Q: A tyrosine in a loop of the target, an ankyrin repeat protein, sits against the heavy chain of an antibody Fv.
The target is: MEKSEKERVKELLIATKYGVSASEIPIIIQVSQERGLTIIKQLIADGEDVHALGAGENPEELVLYSIGSIDDSITQYE
The starting Fv is: VH: QVQLVQSGAEVKKPGASVKVSCKGSGYTFTLSVIHWVRQAPGQRLEWIGEILEKFGPKKYNQKFKGRVTLTVDISASTAYMELSSLRSEDTAVYYCARQGVSFLDRDEIWGQGTLVTVSS VL: DVVMTQSPLSLPVTPGEPASISCRSSQSFGNPYGLMHFNWYLQKPGQSPQLLIYGASNRASGVPDRFSGSGSGTDFTLKISRVEAEDVGVYYCMQDREDPPTFGQGTKVEIK

The predicted pose of the binder on its target:
Amino acid sequence: MEKSEKERVKELLIATKYGVSASEIPIIIQVSQERGLTIIKQLIADGEDVHALGAGENPEELVLYSIGSIDDSITQYE
Amino acid sequence: QVQLVQSGAEVKKPGASVKVSCKGSGYTFTLSVIHWVRQAPGQRLEWIGEILEKFGPKKYNQKFKGRVTLTVDISASTAYMELSSLRSEDTAVYYCARQGVSFLDRDEIWGQGTLVTVSS
Amino acid sequence: DVVMTQSPLSLPVTPGEPASISCRSSQSFGNPYGLMHFNWYLQKPGQSPQLLIYGASNRASGVPDRFSGSGSGTDFTLKISRVEAEDVGVYYCMQDREDPPTFGQGTKVEIK
């Protein structure tokens, strides 16, 4: 039984230590960057605990996505 | 030529504090993790903590929580580790290391080390 | 803390011969997608540590292919297929899966 693209993206976001950028998704799990971003939006809409580090202020900067936070000291930048 | 250059050796008395700097050069500022690790004479490496360079999230080895503070000055491309209430057991070489957060491209650059000697 | 135990602690070698270093963790590691939080480092005399292997088996940038890593669960191995004189120093394994990250005792490799 083959896991869906959505399941693979979700598992990656759970497994990552520092998050994963959208540009890394195709390298790691062979899901396109555009499809990965769409899936991340779907996971948010599903109520998954998606965090984005680096989001909001400078779109040229790296944005790292994860499910769950990495430590009690993490500050999410907005 | 990516480099991390640390501040020079320090001699401190017990009870004092030390602040070690770690200046990066030769790379464009990017999201990265700065690790701090120490090595007492003849001992294994010991992880102190980490800080995400741009946003300041911090994680400390519980052994040092309450005595160590990690900070970053982004405009100076410099990370700092401050260790307070120094003891003779804190005598060690202190290293910073920069790790990119790329999942598949994990270049890791270490500073040259800073000897901190704590003696009465 | 996860205890990392290296064997041997001292490894005298003859250049051109293979070398092998073992590391055992006190806790088993899982890693989806084959990426493990297990690294090997070399600290050459008078130098800072340098990353050799990350994710148990991936060579870091600029590391010669005579270095290889393997292992899973609790048992990990670093191999040098043909030791060169520049390979002397202390080798450390390290886990970064459980907090705090921890290092092994080190294996001193020296020319005999």
How do they meet?

A: With sequential numbering, H: and L: marking the antibody chains and target residues unprefixed, that tyrosine is Tyr18. It touches H:Val33 and H:Val101 and hydrogen-bonds to H:Glu50. These structures are computed rather than measured, so every effect on binding is a prediction.

Q: The first mutant combines H:Lys58Thr, H:Val101Leu and H:Ser102Glu. The lysine has no stable contact, while in CDR-H3 the valine meets Tyr18 and Leu64 and the serine grazes Glu24. What happens?

A: It is a predicted gain and becomes the parent. H:Leu101 keeps the valine's partners, H:Glu102 rests on Leu62 despite nearing the like-charged Glu24, and H:Thr58 brushes Ile74 and Thr75. Fuller packing may outweigh a lost salt bridge between H:Lys54 and Glu61, though no single change can be credited.

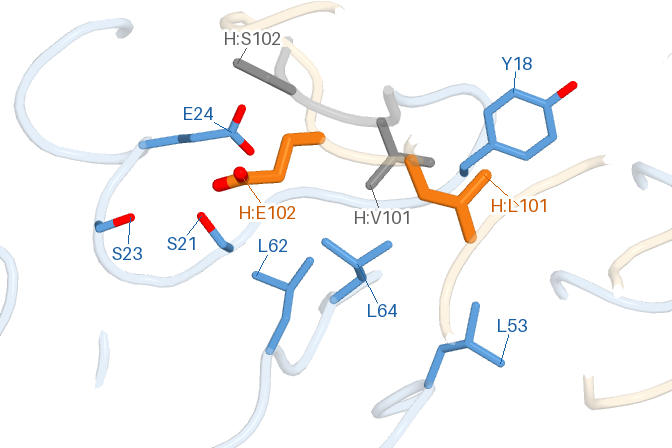
H:Val101Leu and H:Ser102Glu near Tyr18, Glu24, Leu62 and Leu64, with old side chains gray, new ones orange and target residues blue. Here and below, any dashes link polar atoms that lie close in one sampled model; some don't hold up in repeat predictions, and the text doesn't count them.

Q: What about L:Tyr33Phe in CDR-L1, where the tyrosine lies against Leu12, Ala15 and Ile28?

A: Predicted binding is about level, so the parent stays. Phenylalanine keeps those contacts and adds Glu11 and Ile29, suggesting that the ring suffices in this parent.

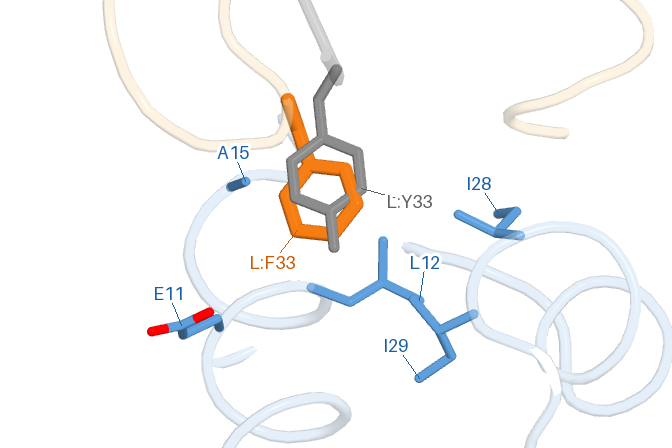
L:Tyr33Phe beside Leu12, Ala15 and Ile28.

Q: And H:Pro57Ile with L:Pro101Arg? These prolines just reach Asp71 and Lys17, respectively.

A: The calculation favors the pair, and both carry forward. H:Ile57 grazes Leu53 and Asp71, and L:Arg101 finds no lasting partner. The benefit may be indirect, since H:Phe55 now meets Gly54 and H:Glu102 hydrogen-bonds to Ser21.

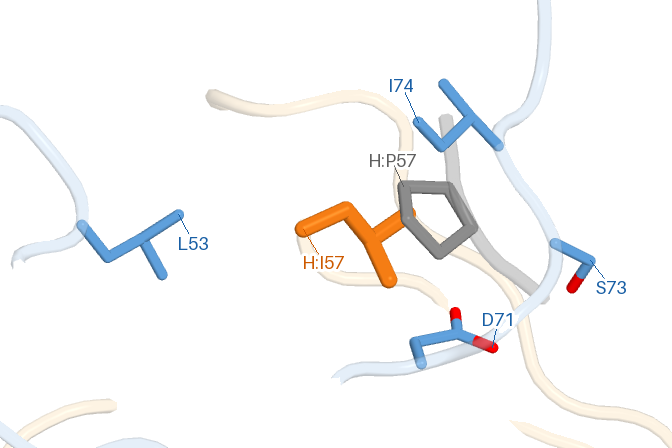
H:Pro57Ile near Leu53, Asp71 and Ile74.

Q: Next come H:Leu31Asn, H:Phe55Tyr, L:His37Tyr and L:Arg97Leu. The old leucine skims Leu62, the phenylalanine covers Leu53 and Gly54, the histidine touches Lys17 and bonds to Ala15's backbone, and the arginine brushes Ile14 and Ala15. How does this fare?

A: It is a better predicted binder and the new parent. H:Asn31 settles against Leu62 and H:Tyr55 against Leu53, L:Tyr37 hydrogen-bonds to Lys17's backbone, and L:Leu97 has no stable contact. A closer fit to the target's loops may help, but the contributions are entangled.

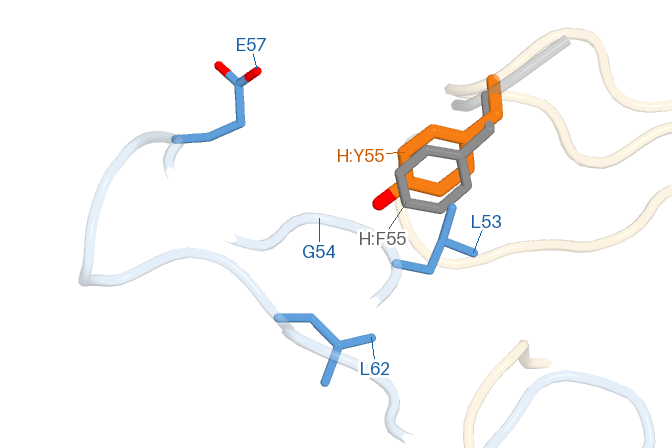
H:Phe55Tyr beside Leu53 and Gly54.

Q: What of H:Leu52Ile, H:Lys54Ile, H:Tyr55Lys and H:Glu102Gly? In order, the old residues touch Tyr18, pair with Glu61, meet Leu53, and bond to Ser21 while contacting Glu24 and Leu62.

A: That is a predicted loss, so none is kept. H:Ile52 retains Tyr18, H:Ile54 touches Leu53 and Glu61, and H:Lys55 pairs with Glu57, while glycine only skims Glu24 and Leu64. The new salt bridge probably cannot repay the missing ring and polar links.

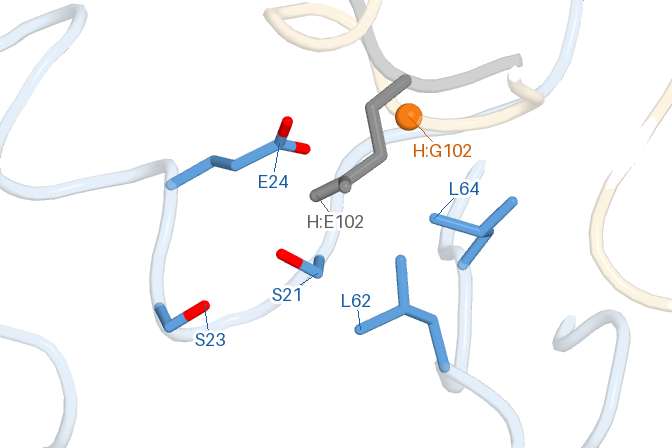
H:Glu102Gly near Ser21, Glu24 and Leu62.

Q: And L:Tyr37Trp alone? The tyrosine lies along Lys17 and bonds to its backbone.

A: This is predicted to be advantageous and enters the parent. Tryptophan spans Thr16, Lys17 and Tyr18 and hydrogen-bonds to Ala15's backbone, while H:Phe103 regains contact with Leu12 and Val20. The indole likely suits this loop by combining a broad face with a hydrogen-bond donor.

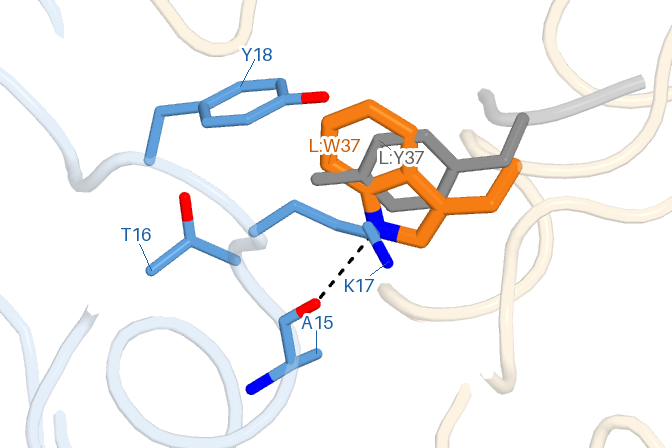
L:Tyr37Trp beside Ala15, Thr16, Lys17 and Tyr18.

Q: How about H:Glu50Tyr with H:Thr58His? The glutamate hydrogen-bonds to Tyr18, and the threonine now has no regular partner.

A: The calculation strongly disfavors them, and the parent stands. H:Tyr50 touches Tyr18 without the hydrogen bond, and H:His58 makes a backbone bond with Ser73. Tyr18's hydroxyl probably needs its carboxylate acceptor, though neither change is isolated.

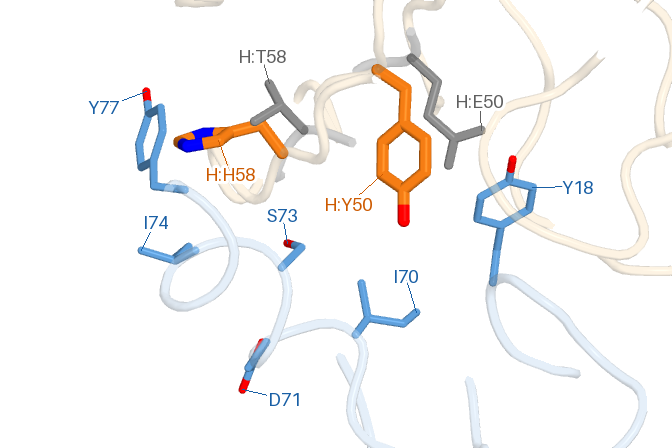
H:Glu50Tyr and H:Thr58His near Tyr18 and Ser73.

Q: What follows from H:Asn31Asp and H:Lys54Arg, where the asparagine grazes Leu62 and the lysine forms a salt bridge with Glu61?

A: They are predicted to be tolerated, with no advantage, and are not adopted. Aspartate still grazes Leu62, and arginine only brushes Glu61. A new salt bridge between H:Lys59 and Asp72 may compensate.

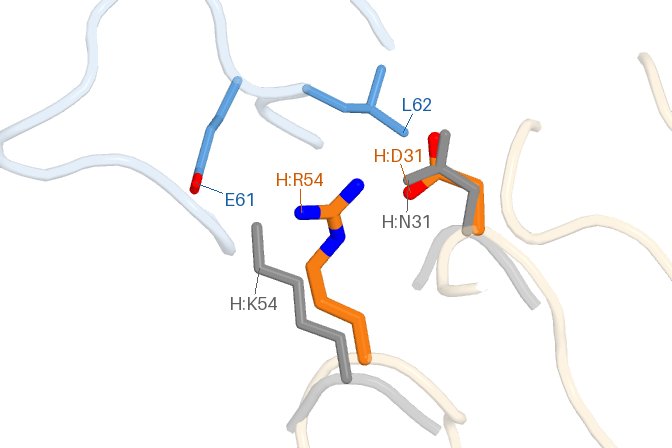
H:Lys54Arg and H:Asn31Asp near Glu61 and Leu62.

Q: And H:Lys54Ile by itself, replacing that same partner of Glu61?

A: The predicted loss is large, so lysine stays. Isoleucine holds no stable contact. Given the tolerated arginine mutant, positive charge near Glu61 may matter more than one exact salt bridge.

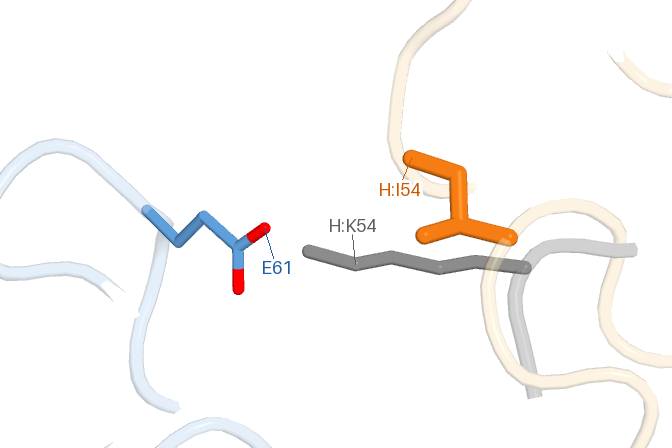
H:Lys54Ile beside Glu61.

Q: Suppose CDR-H3 takes H:Leu101Ile, H:Glu102Arg, H:Phe103His and H:Leu104Asn. H:Leu101 meets Tyr18 and Leu64, H:Glu102 bonds to Ser21, H:Phe103 nestles among Leu12, Thr16, Val20 and Ile28, and H:Leu104 covers Glu24, Ile27 and Ile28. What then?

A: This mutant is a far poorer predicted binder and is dropped. The pose shifts: H:Ile101 loses Leu64, H:His103 keeps only Glu24 and Ile28, and H:Asn104 scarcely reaches Ile27. H:Arg102 pairs with Glu24 and Glu61, but matching charges apparently cannot replace hydrophobic burial.

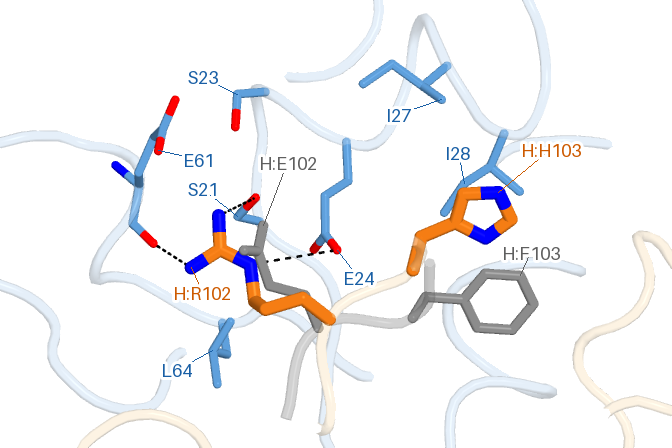
H:Glu102Arg and H:Phe103His near Glu24, Ile28 and Glu61.

Q: What about H:Glu102Asp, H:Leu104Ile, H:Asp105Ile and L:Tyr33Asp? All three heavy-chain residues contact Glu24, the aspartate only faintly, and the tyrosine covers Glu11, Leu12, Ile28 and Ile29.

A: The set is predicted to be severely damaging and is discarded. No reliable pose emerges, so contacts cannot explain it. Putting a carboxylate against hydrophobic helix residues is one plausible cost.

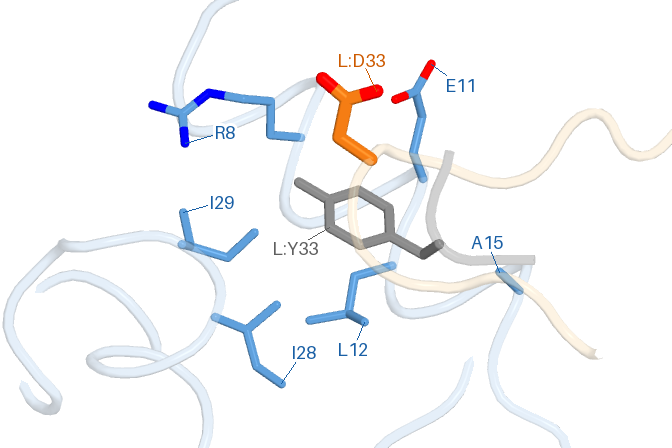
L:Tyr33Asp, laid onto the parent's pose, near Leu12, Ile28 and Ile29.

Q: And H:Asn31Leu, H:Glu102Gly, L:Asn31Ser and L:Trp37His? The first residue skims Leu62, and the others hydrogen-bond to Ser21, Glu11's backbone and Ala15's backbone, respectively.

A: A large predicted loss leaves the parent in place. H:Leu31 reaches Leu53, but the Ser21 and Glu11 bonds vanish. L:His37 keeps the Ala15 bond without tryptophan's packing, so the smaller side chains likely leave too much uncovered.

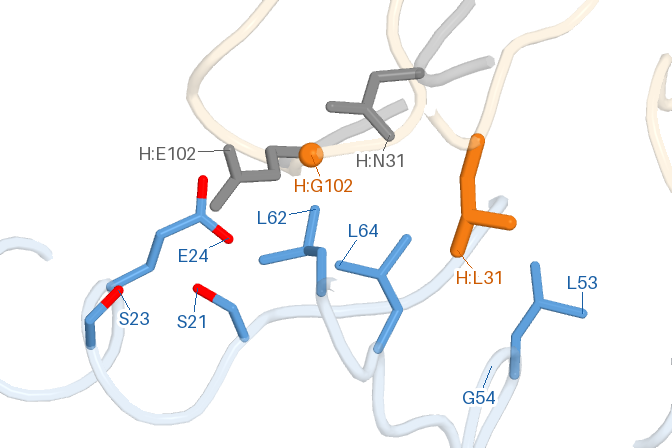
H:Glu102Gly and H:Asn31Leu near Ser21, Leu53 and Leu62.

Q: How does L:Tyr33Phe fare in this parent, with the tyrosine on Glu11, Leu12, Ile28 and Ile29?

A: Here it is heavily disfavored by the calculation, and tyrosine remains. The ring keeps its partners and adds Ala15, but L:Asn31 and L:Trp37 lose their bonds to the target backbone. The hydroxyl, dispensable earlier, may help position CDR-L1 now that the loop carries tryptophan.

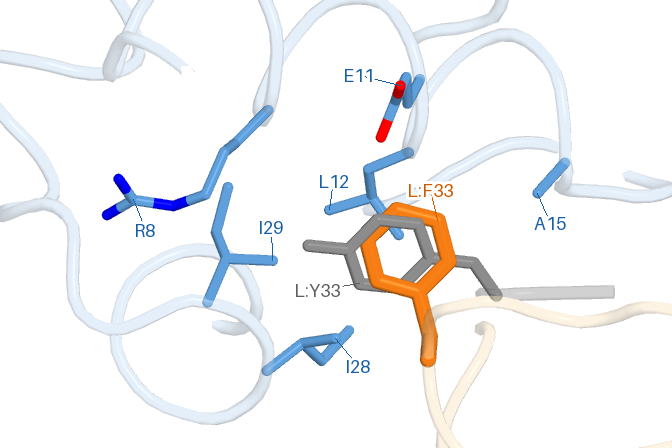
L:Tyr33Phe among Glu11, Leu12, Ile28 and Ile29.

Q: What of H:Asn31Gly, H:Glu102Arg and H:Phe103Gln, at the light Leu62 contact, the Ser21 bond and the pocket around Leu12 and Val20?

A: The result is a much poorer predicted binder, which is set aside. Glycine loses contact, and arginine touches Glu24 and Leu62 without bonding to Ser21. Glutamine bonds to Thr16 but gives up Leu12, Val20 and Ile28, probably a poor trade in a nonpolar pocket.

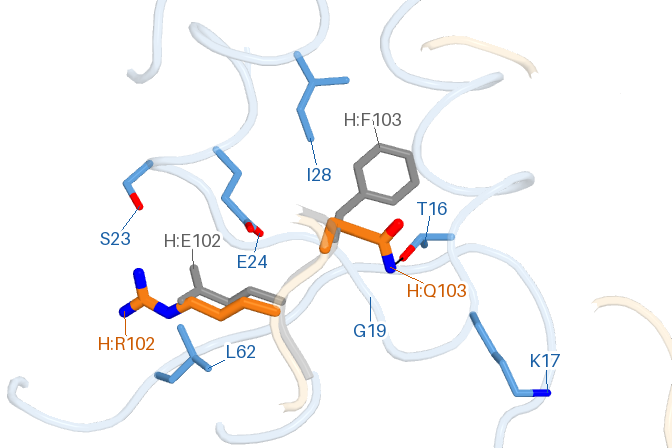
H:Phe103Gln and H:Glu102Arg near Thr16, Glu24 and Ile28.

Q: And H:Asn31Ser, H:Gly56Asn, H:Glu102Leu and L:Asn31Glu? H:Asn31 brushes Leu62, the glycine has no regular partner, the glutamate bonds to Ser21, and L:Asn31 bonds to Glu11's backbone.

A: Together they are predicted to be very damaging, so the parent is unchanged. H:Leu102 still meets Glu24 and Leu62, while the other three make no lasting contact. Losing both hydrogen bonds may be responsible, along with placing an acid near Glu11.

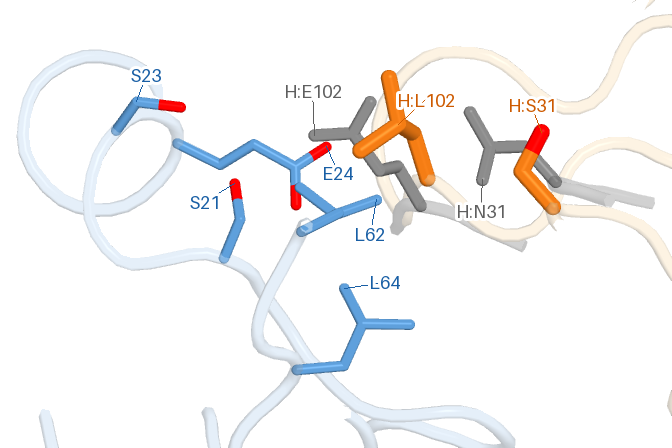
H:Glu102Leu and H:Asn31Ser near Ser21, Glu24 and Leu62.

Q: What does H:Tyr55Phe do, where the tyrosine lies over Leu53 and Gly54?

A: It brings a predicted loss and is not kept. Phenylalanine touches the same residues, so the hydroxyl seems useful for a reason the contacts do not reveal.

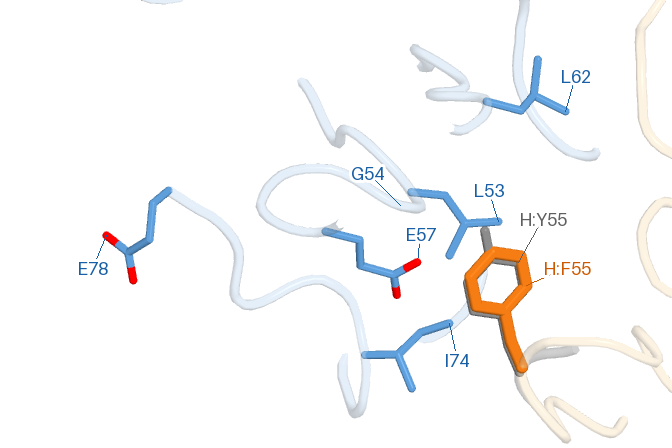
H:Tyr55Phe beside Leu53, Gly54 and Glu57.

Q: Which design comes out best overall?

A: The mutant that introduces L:Trp37 is a far better predicted binder than the start, with a confidently modeled interface. It also carries H:Asn31, H:Tyr55, H:Ile57, H:Thr58, H:Leu101, H:Glu102, L:Leu97 and L:Arg101.
Its sequence is: VH: QVQLVQSGAEVKKPGASVKVSCKGSGYTFTNSVIHWVRQAPGQRLEWIGEILEKYGITKYNQKFKGRVTLTVDISASTAYMELSSLRSEDTAVYYCARQGLEFLDRDEIWGQGTLVTVSS VL: DVVMTQSPLSLPVTPGEPASISCRSSQSFGNPYGLMWFNWYLQKPGQSPQLLIYGASNRASGVPDRFSGSGSGTDFTLKISRVEAEDVGVYYCMQDLEDPRTFGQGTKVEIK

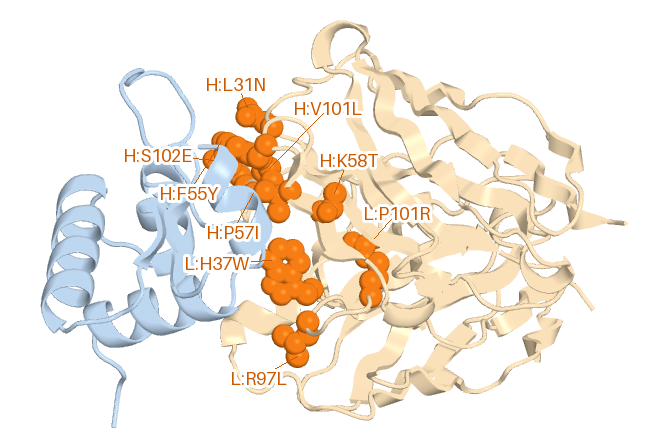
The whole final complex, with the target pale blue, the binder pale orange and side chains that differ from the start as orange spheres.

Q: So what does this target want from a binder?

A: The predictions favor surrounding Tyr18 with nonpolar H:Val33, H:Leu52 and H:Leu101, plus an acceptor at H:Glu50, while L:Asp96 and L:Asp99 pair with Lys17. Single changes support tryptophan at L:37, tyrosines at L:33 and H:55, and a positive residue at H:54 facing Glu61.

Combined changes suggest, less directly, keeping hydrophobic H:Phe103 and H:Leu104 against the helices, and the hydrogen bonds from H:Glu102 to Ser21 and from L:Asn31 to Glu11. The predictions argue against making the hydrophobic anchors polar, trading packing for salt bridges, or assuming that a hydroxyl dispensable in one parent stays so in another.